User: My target is a putative Se/S carrier protein-like domain-containing protein from Fretibacterium, possibly just one domain of it, and my binder is a nanobody.

Target sequence: MSESTGARHYVLFPDVKNAQSLYELMKAAGVRCTFAPTPREADRCCGLAVLYQDAGERGRIERMAAENGVQVLRFFDGATGDPDRMKFC

Starting nanobody: QVQLVEYGGGSVQAGGYLRLSCVASGSISSLNYMGWYRQAPGKERELVASIFSGGSTIYADSVKGRFTISRDNAKNTVYLQMNSLKPEDTAVYYCAADDDSENFSDYWGQGTQVTVSS

Co-folded model of the target and the binder:
Amino acid sequence: MSESTGARHYVLFPDVKNAQSLYELMKAAGVRCTFAPTPREADRCCGLAVLYQDAGERGRIERMAAENGVQVLRFFDGATGDPDRMKFC
Amino acid sequence: QVQLVEYGGGSVQAGGYLRLSCVASGSISSLNYMGWYRQAPGKERELVASIFSGGSTIYADSVKGRFTISRDNAKNTVYLQMNSLKPEDTAVYYCAADDDSENFSDYWGQGTQVTVSS
């Protein structure tokens, strides 16, 4: 079954510095990801999360965090995408 | 295919203020966030502030309460208002953006120098 169906995959962090660190490692490794505001369902986190597209990347992301000393609070699968997200143009 | 250009850098005394702007052009409708990073000599680049397409803002702990990020959609411009500047804020400031297309591409400006003298 596709693990990406119906869910958004987030990494949650204790602070912005850890979010930035893992984001940069994931980008350098070619993991498809972007920053996102922490979803409302994910209580007690800093406001910045990393959203990644492929659920199968979780193990790789966990290893990146561990090998580079990045603190992660948890992984979180949230509601599907936001169709009302504003565009810049 | 997004171009970012920073403006507003310069030199100020500690306690002063500056306002940076970042003008975006090109295929900007796909941008998820825009934000500011800074890099001081001999240090790693640090995320300073982000503003998302939905209007949410995020700040690094080191600048909370002093810096404000905002957006003017009519001008496709994001601003960083920097108040109560400290010598530790001295750095090259970069505007950055990321899109939410399947490429998830990063875009960067060329940077603008901010120097805060004691």
């Amino acid at each position: 079954m596709s693990e990406s169906t119906g869910a958004r995959h987030y990494v949650l962090f204790p602070d912005v510095k850890n979010a930035q660190s893992l984001y940069e490692l994931m980008k350098a490794a070619g993991v498809r990801c972007t920053f996102a505001p922490t979803p409302r369902e994910a209580d007690r986190c800093c406001g910045l999360a990393v959203l990644y597209q492929d659920a199968g990347e979780r193990g790789r992301i966990e290893r990146m965090a561990a090998e580079n000393g990045v603190q992660v609070l948890r992984f979180f699968d949230g509601a599907t995408g936001d169709p009302d997200r504003m565009k810049f143009c | 295919q997004v171009q970012l250009v920073e403006y507003g850098g310069g030199s100020v005394q500690a306690g002063g203020y500056l306002r940076l702007s970042c003008v975006a052009s090109g295929s900007i409708s796909s941008l998820n966030y825009m934000g500011w990073y800074r890099q001081a000599p001999g240090k790693e680049r640090e995320l300073v502030a982000s503003i998302f397409s939905g209007g949410s803002t995020i700040y690094a702990d080191s600048v909370k309460g002093r810096f404000t990020i905002s957006r003017d959609n009519a001008k496709n411009t994001v601003y960083l208002q920097m108040n109560s500047l400290k010598p530790e804020d001295t750095a090259v400031y970069y505007c950055a953006a990321d899109d939410d297309s399947e490429n998830f591409s990063d875009y960067w400006g060329q940077g603008t120098q901010v120097t805060v003298s004691s």

What does the site look like?

Model: The target presents helical residues Val16, Gln20, Tyr23 and Lys27, strand residues Cys33 to Pro37 and Leu48, and loop residues including Arg32, Gly47, Gln53 and Phe88. Both chains are numbered sequentially, without an antibody scheme. All structures and outcomes here are computed predictions, not measurements.

User: What does Y59H+D106Y do?

Model: Tyr59 in CDR2 grazes target Val16, while Asp106 in CDR3 hydrogen-bonds to target Tyr23 and forms a salt bridge with Lys27. The variant is predicted to weaken binding, so the starting design remains the current lead. No reliable pose emerges. Losing the carboxylate beside Lys27 is a plausible cause, though the two substitutions are not separated.

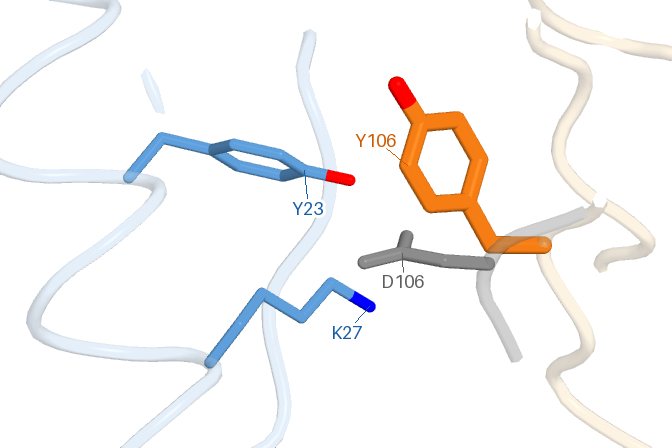
D106Y is overlaid on the earlier pose beside target Tyr23 and Lys27, with the old side chain gray, the new one orange and target residues blue. In every panel, a dashed line is a polar contact in that particular model; the text counts only contacts that most of the models share.

User: And S56G+D100H?

Model: Ser56 in CDR2 rests against target Pro37, and Asp100 in CDR3 has no stable partner. The pair is predicted to be neutral and is not kept. Gly56 loses the contact and His100 only brushes target Thr34, suggesting that neither original side chain contributes much.

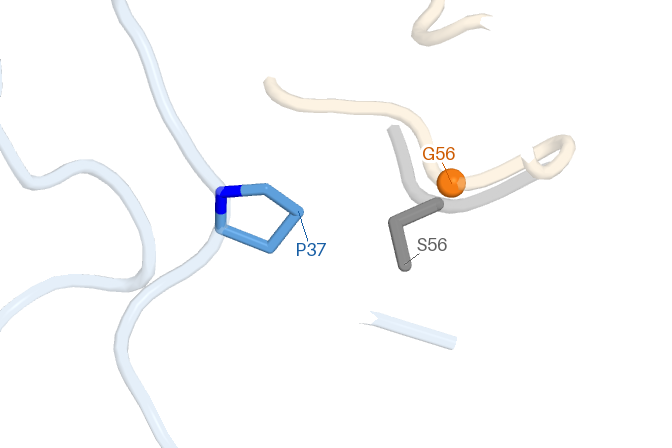
S56G is shown with target Pro37.

User: What about L31I?

Model: Leu31 in CDR1 lies against target Phe88. Predicted affinity holds steady, and leucine stays. Isoleucine makes no lasting contact, so this hydrophobic pairing appears dispensable.

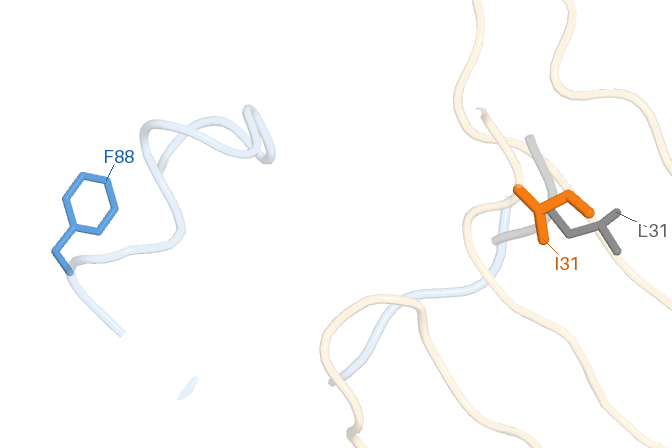
L31I is shown with target Phe88.

User: How does S29D+S105T fare?

Model: Ser29 in CDR1 skims target Lys87 and Phe88, and Ser105 in CDR3 skims Lys27. Predicted binding is about the same, so the current lead stands. Asp29 only just reaches Lys87, without a salt bridge, and Thr105 has no steady partner. Both positions seem peripheral.

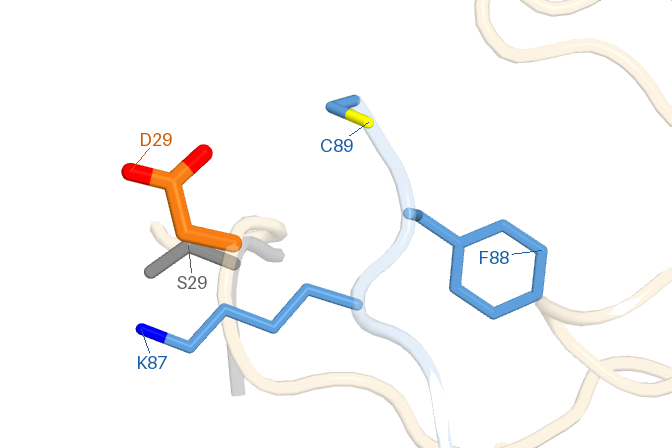
S29D appears with target Lys87, Phe88 and Cys89.

User: And I28H+Y59V?

Model: Ile28 in CDR1 lightly touches target Phe88, as Tyr59 does Val16. This variant is predicted to be neutral and is set aside. The pose shifts, with His28 out of contact and Val59 still grazing Val16. Tyrosine thus seems unnecessary at 59, which points toward D106Y as the trouble in Y59H+D106Y.

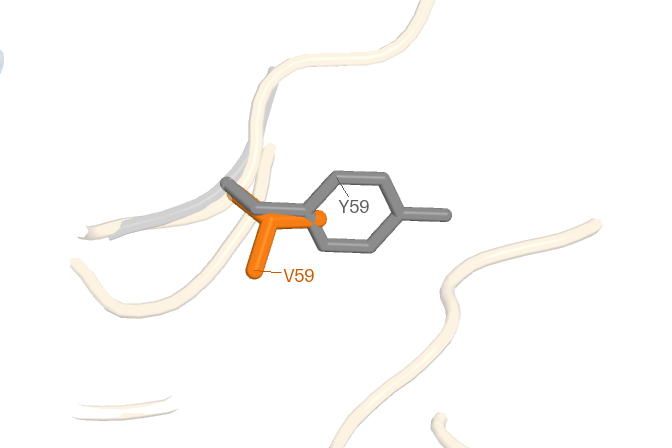
Y59V is shown with no target residue near enough to draw.

User: What happens with L31P?

Model: This again replaces the leucine lying against target Phe88. Predicted affinity hardly moves, and proline is not adopted. That contact disappears, as does the hydrogen bond from binder Tyr33 to target Tyr23, so neither looks essential.

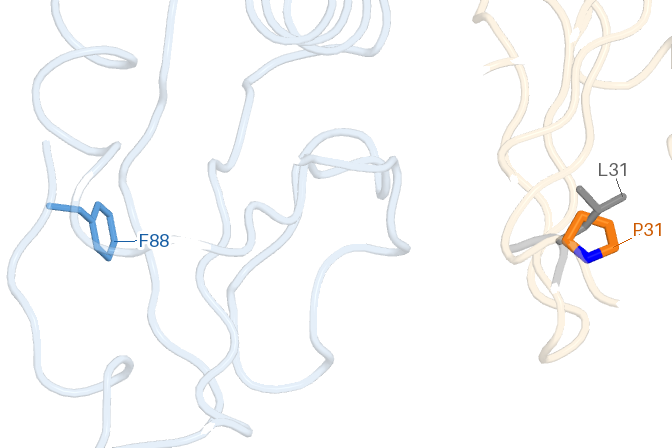
L31P appears with target Phe88.

User: What about S56E+E102D?

Model: Ser56 touches target Pro37, and Glu102 in CDR3 hydrogen-bonds through its backbone to target Arg32. Together the substitutions are predicted to strengthen binding, and the variant becomes the current lead. Glu56 spans target Pro37 and Phe88, and Asp102 keeps the backbone bond, although binder Tyr33 loses its bond to Tyr23. The longer reach at 56 may help, but neither substitution is tested alone.

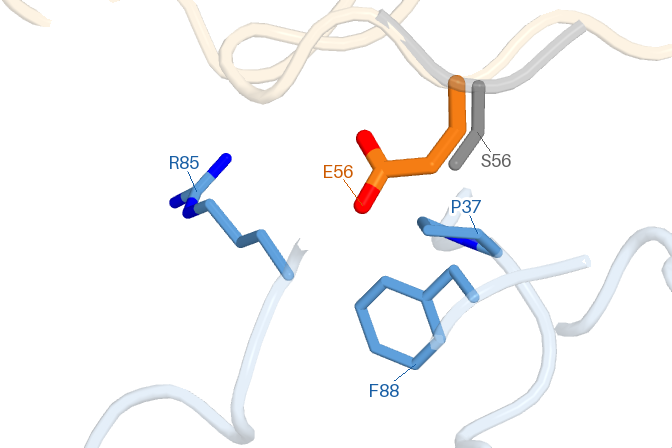
S56E is shown among target Pro37, Arg85 and Phe88.

User: And D98E+D106E?

Model: Both CDR3 aspartates hydrogen-bond to target Tyr23 and pair with the charge of Lys27, and Asp98 also bonds to Thr34. Predicted affinity rises, so both substitutions carry forward. Glu98 keeps those interactions and adds packing against Tyr23, while Glu106 retains its hydrogen bond but loses its salt bridge. Binder Tyr33 regains its bond to Tyr23. The longer side chains may fit better around that target ring.

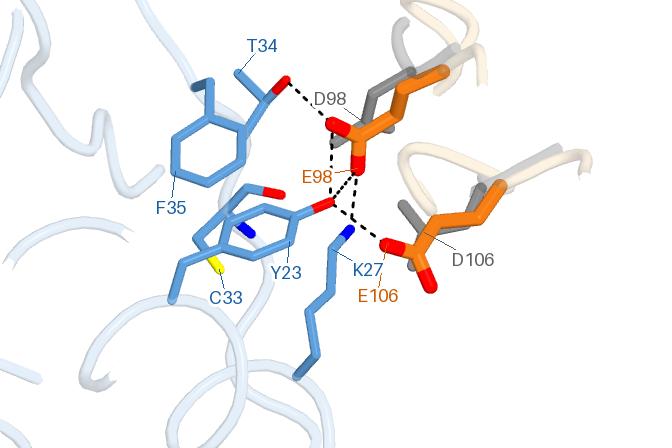
D98E+D106E is shown with target Tyr23, Lys27, Cys33, Thr34 and Phe35.

User: What does Y33M+F104V do?

Model: Tyr33 in CDR1 bonds to target Tyr23 and leans on Phe35. Phe104 in CDR3 covers target Arg32, Cys33, Thr34 and Gln53, with a backbone bond to Lys27. The pair is predicted to be neutral and is not retained. Met33 still meets Phe35, but Val104 only grazes Lys27, and Glu98 loses its salt bridge. New hydrogen bonds may compensate, from binder Glu98 to the Phe35 backbone and from the backbone of binder Asn103 to Lys27.

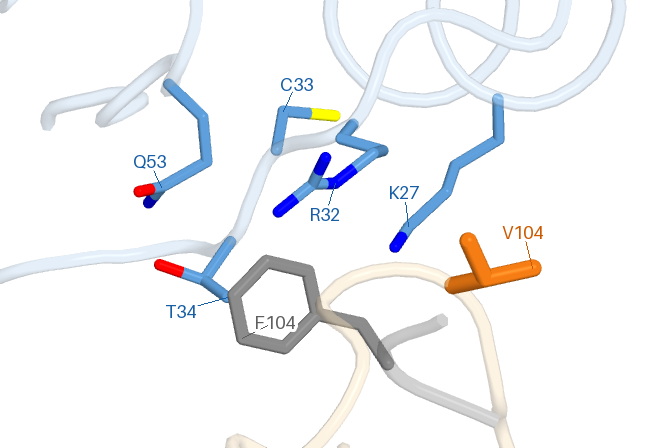
F104V appears with target Lys27, Arg32, Cys33, Thr34 and Gln53.

User: How about E98N?

Model: Glu98 bonds to target Tyr23 and Thr34 and forms a salt bridge with Lys27. This substitution is predicted to stabilize the complex and joins the current lead. Asn98 gives up the salt bridge, keeps both hydrogen bonds and adds one to the target Phe35 backbone. Binder Glu106 now lies against Tyr23, while binder Asn32 and Tyr33 lose their hydrogen bonds to the target. An amide both donates and accepts hydrogen bonds, which may suit this strand better than a carboxylate.

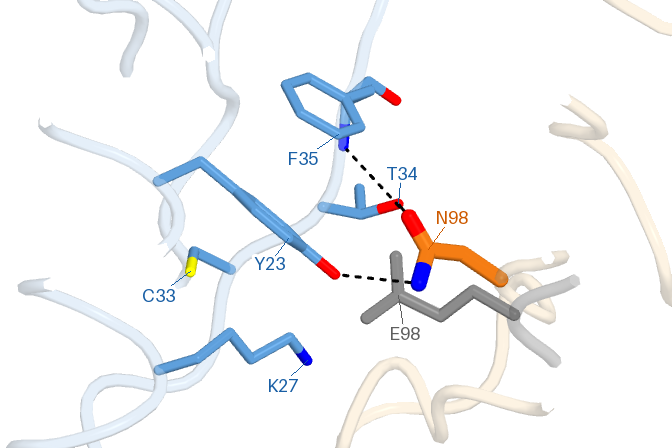
E98N is shown with target Tyr23, Lys27, Cys33, Thr34 and Phe35.

User: And I58T?

Model: Ile58 in CDR2 sits against target Gly47 and Leu48. Predicted binding is essentially unchanged, so isoleucine stays. Threonine, also beta-branched, covers the same residues. Binder Arg45 loses a salt bridge to target Glu24, and Asn98 its bond to Phe35, so that backbone bond alone probably does not explain the benefit of E98N.

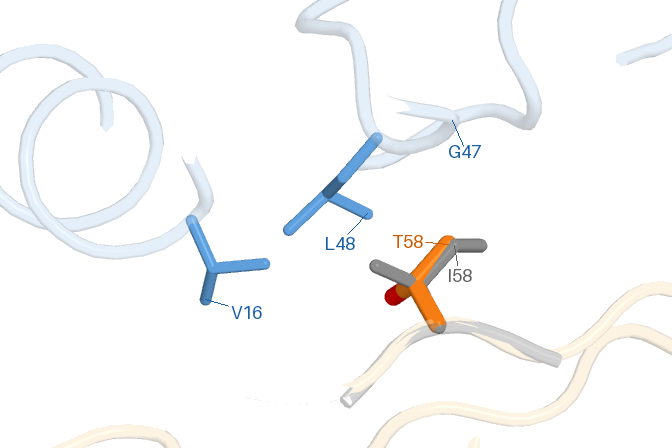
I58T appears with target Val16, Gly47 and Leu48.

User: What about F104Y?

Model: Phe104 lies across target Arg32, Cys33, Thr34 and Gln53. The substitution is predicted to be neutral, leaving the current lead in place. Tyr104 keeps the backbone bond to target Lys27 and all the packing except against Gln53. Its hydroxyl apparently adds nothing useful.

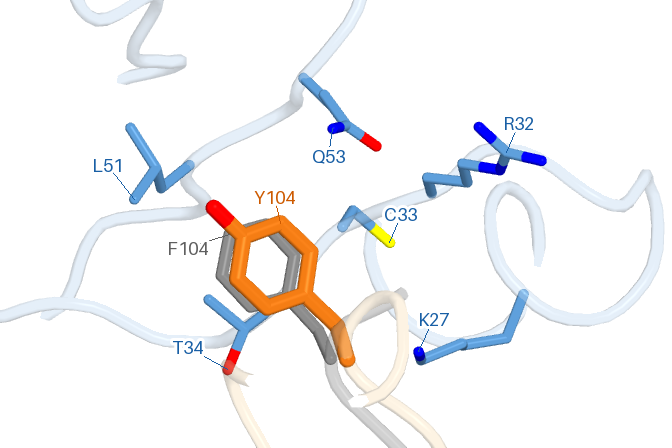
F104Y is shown with target Lys27, Arg32, Cys33, Thr34, Leu51 and Gln53.

User: How does N32L+I58V fare?

Model: Asn32 in CDR1 now has no steady partner, and Ile58 contacts target Gly47 and Leu48. Predicted affinity falls, and the variant is dropped. Leu32 settles against target Thr34, Val58 keeps the same neighbors, and Asn98 loses its bond to Phe35. Leucine might disturb the polar network around Thr34, or valine might pack less fully, but the contacts do not settle it.

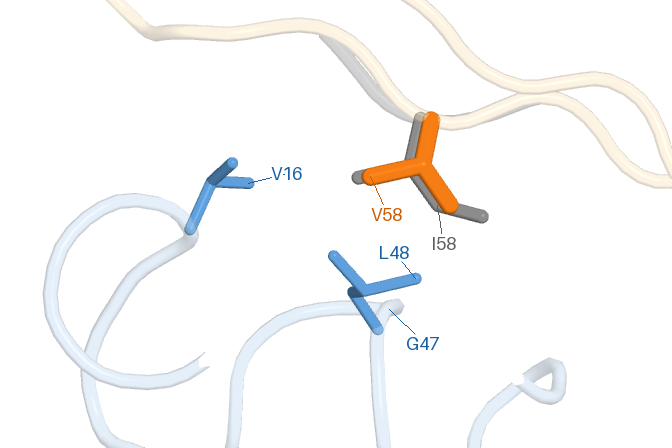
I58V appears with target Val16, Gly47 and Leu48.

User: And E56L+E106L?

Model: Glu56 rests on target Pro37 and Phe88, while Glu106 touches and hydrogen-bonds to Tyr23. The pair is predicted to be strongly deleterious and is discarded. Leu56 keeps both partners. Leu106 contacts target Tyr23 and Lys27, but its side chain cannot hydrogen-bond, and Asn98 trades its bonds to Thr34 and Phe35 for one to Lys27. Disruption of this polar cluster is the likelier cause, though losing the charge at 56 may contribute.

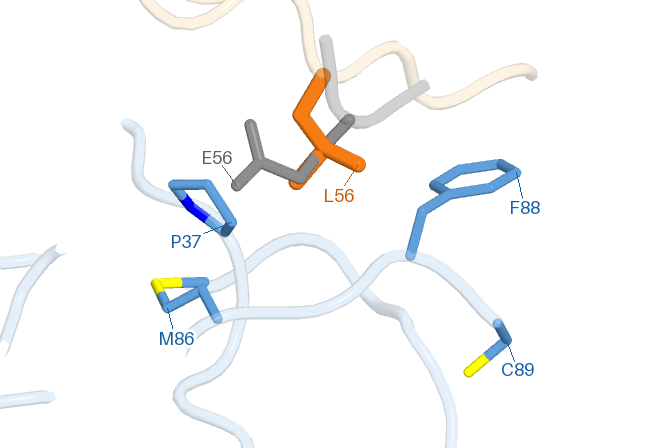
E56L is shown with target Pro37, Met86, Phe88 and Cys89.

User: What does S50D+I58N do?

Model: Ser50 in CDR2 brushes target Leu48, and Ile58 covers Gly47 and Leu48. This variant is predicted to destabilize the complex greatly, so the current lead stays. The nanobody adopts a different pose, with Asp50 bonding to target Gln53 and Asn58 lying against it. A charge and an amide are probably costly to bury against Leu48.

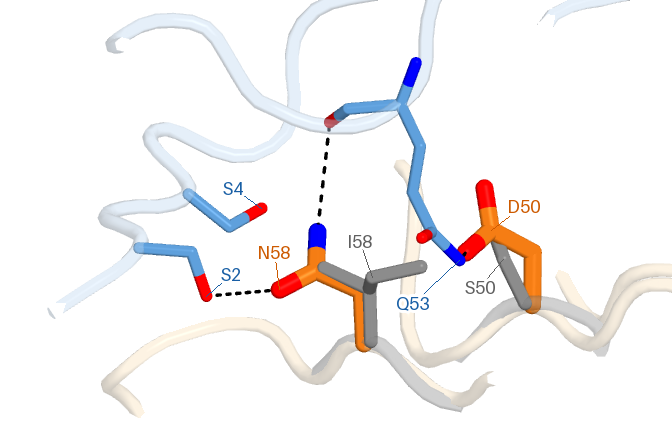
S50D+I58N appears with target Ser2, Ser4 and Gln53, with the old binder overlaid on the new pose.

User: What about Y33F?

Model: In the current lead, binder Tyr33 simply leans on target Phe35. Predicted affinity stays level, and tyrosine is retained. Phe33 makes the same contact, suggesting the hydroxyl is optional, although Asn98 loses its Thr34 packing and Phe35 bond.

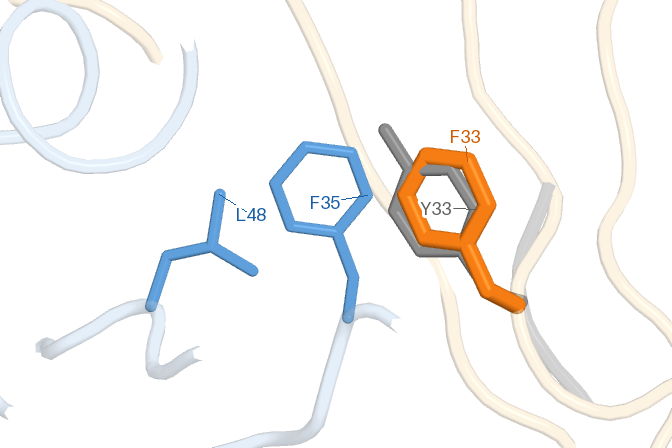
Y33F is shown with target Phe35 and Leu48.

User: And N103D+F104V?

Model: Asn103 in CDR3 skims target Lys27 and Arg32, while Phe104 covers Arg32 through Thr34 and Gln53. Predicted affinity falls sharply, and neither substitution is kept. Val104 reaches only Arg32. Asp103 takes over the backbone bond to Lys27, touches Arg32 and bonds to Gln53, while Asn98 loses some strand contacts. Since Y33M+F104V is predicted to be neutral, valine's cost seems to depend on context, perhaps on binder positions 98 and 103, or Asp103 may itself be unfavorable.

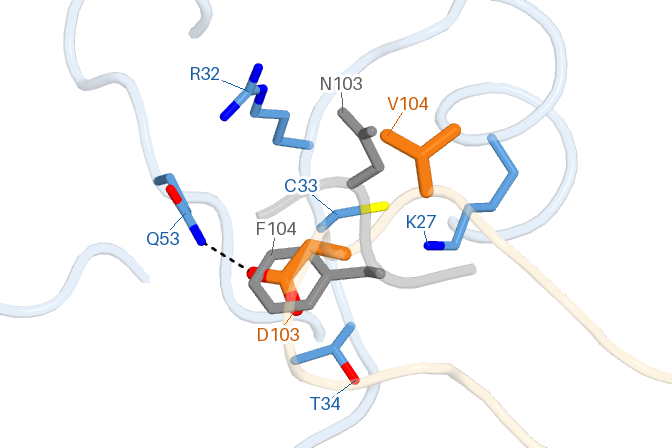
N103D+F104V appears with target Lys27, Arg32, Cys33, Thr34 and Gln53, with the old binder overlaid on the new pose.

User: Which design comes out best overall?

Model: The one carrying S56E+D98N+E102D+D106E, with position 98 reached by way of glutamate. It is predicted to bind far more strongly than the start, with a confidently modelled interface.

Final sequence: QVQLVEYGGGSVQAGGYLRLSCVASGSISSLNYMGWYRQAPGKERELVASIFSGGETIYADSVKGRFTISRDNAKNTVYLQMNSLKPEDTAVYYCAANDDSDNFSEYWGQGTQVTVSS

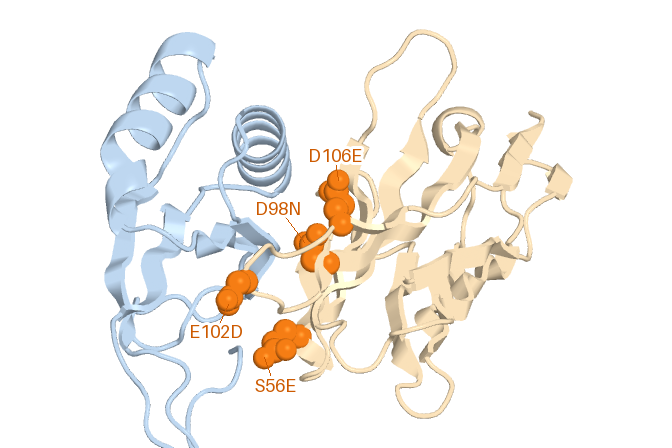
The whole final complex shows the target in pale blue and the binder in pale orange, with side chains that differ from the start as orange spheres.

User: What does this target want from a binder?

Model: The predictions favor hydrogen-bonding CDR3 side chains around target Tyr23 and Thr34, with asparagine at 98 and glutamate at 106. An aromatic ring at 104 covers target Arg32 through Thr34. Glutamate at 56, reaching target Pro37 and Phe88, is favored together with aspartate at 102.

The target's nonpolar patch takes binder Phe52 across Phe35 to Pro37 and Leu48, an aromatic residue or methionine at 33, and isoleucine or threonine at 58. Framework Tyr37, Arg45 and Leu47 hold the target helix around Gln20, though they, like Phe52, are never varied.

The predictions disfavor variants with leucine or tyrosine at 106, as well as S50D+I58N, N103D+F104V and N32L+I58V. Each of these warnings rests on paired substitutions, so it applies most firmly to the combination.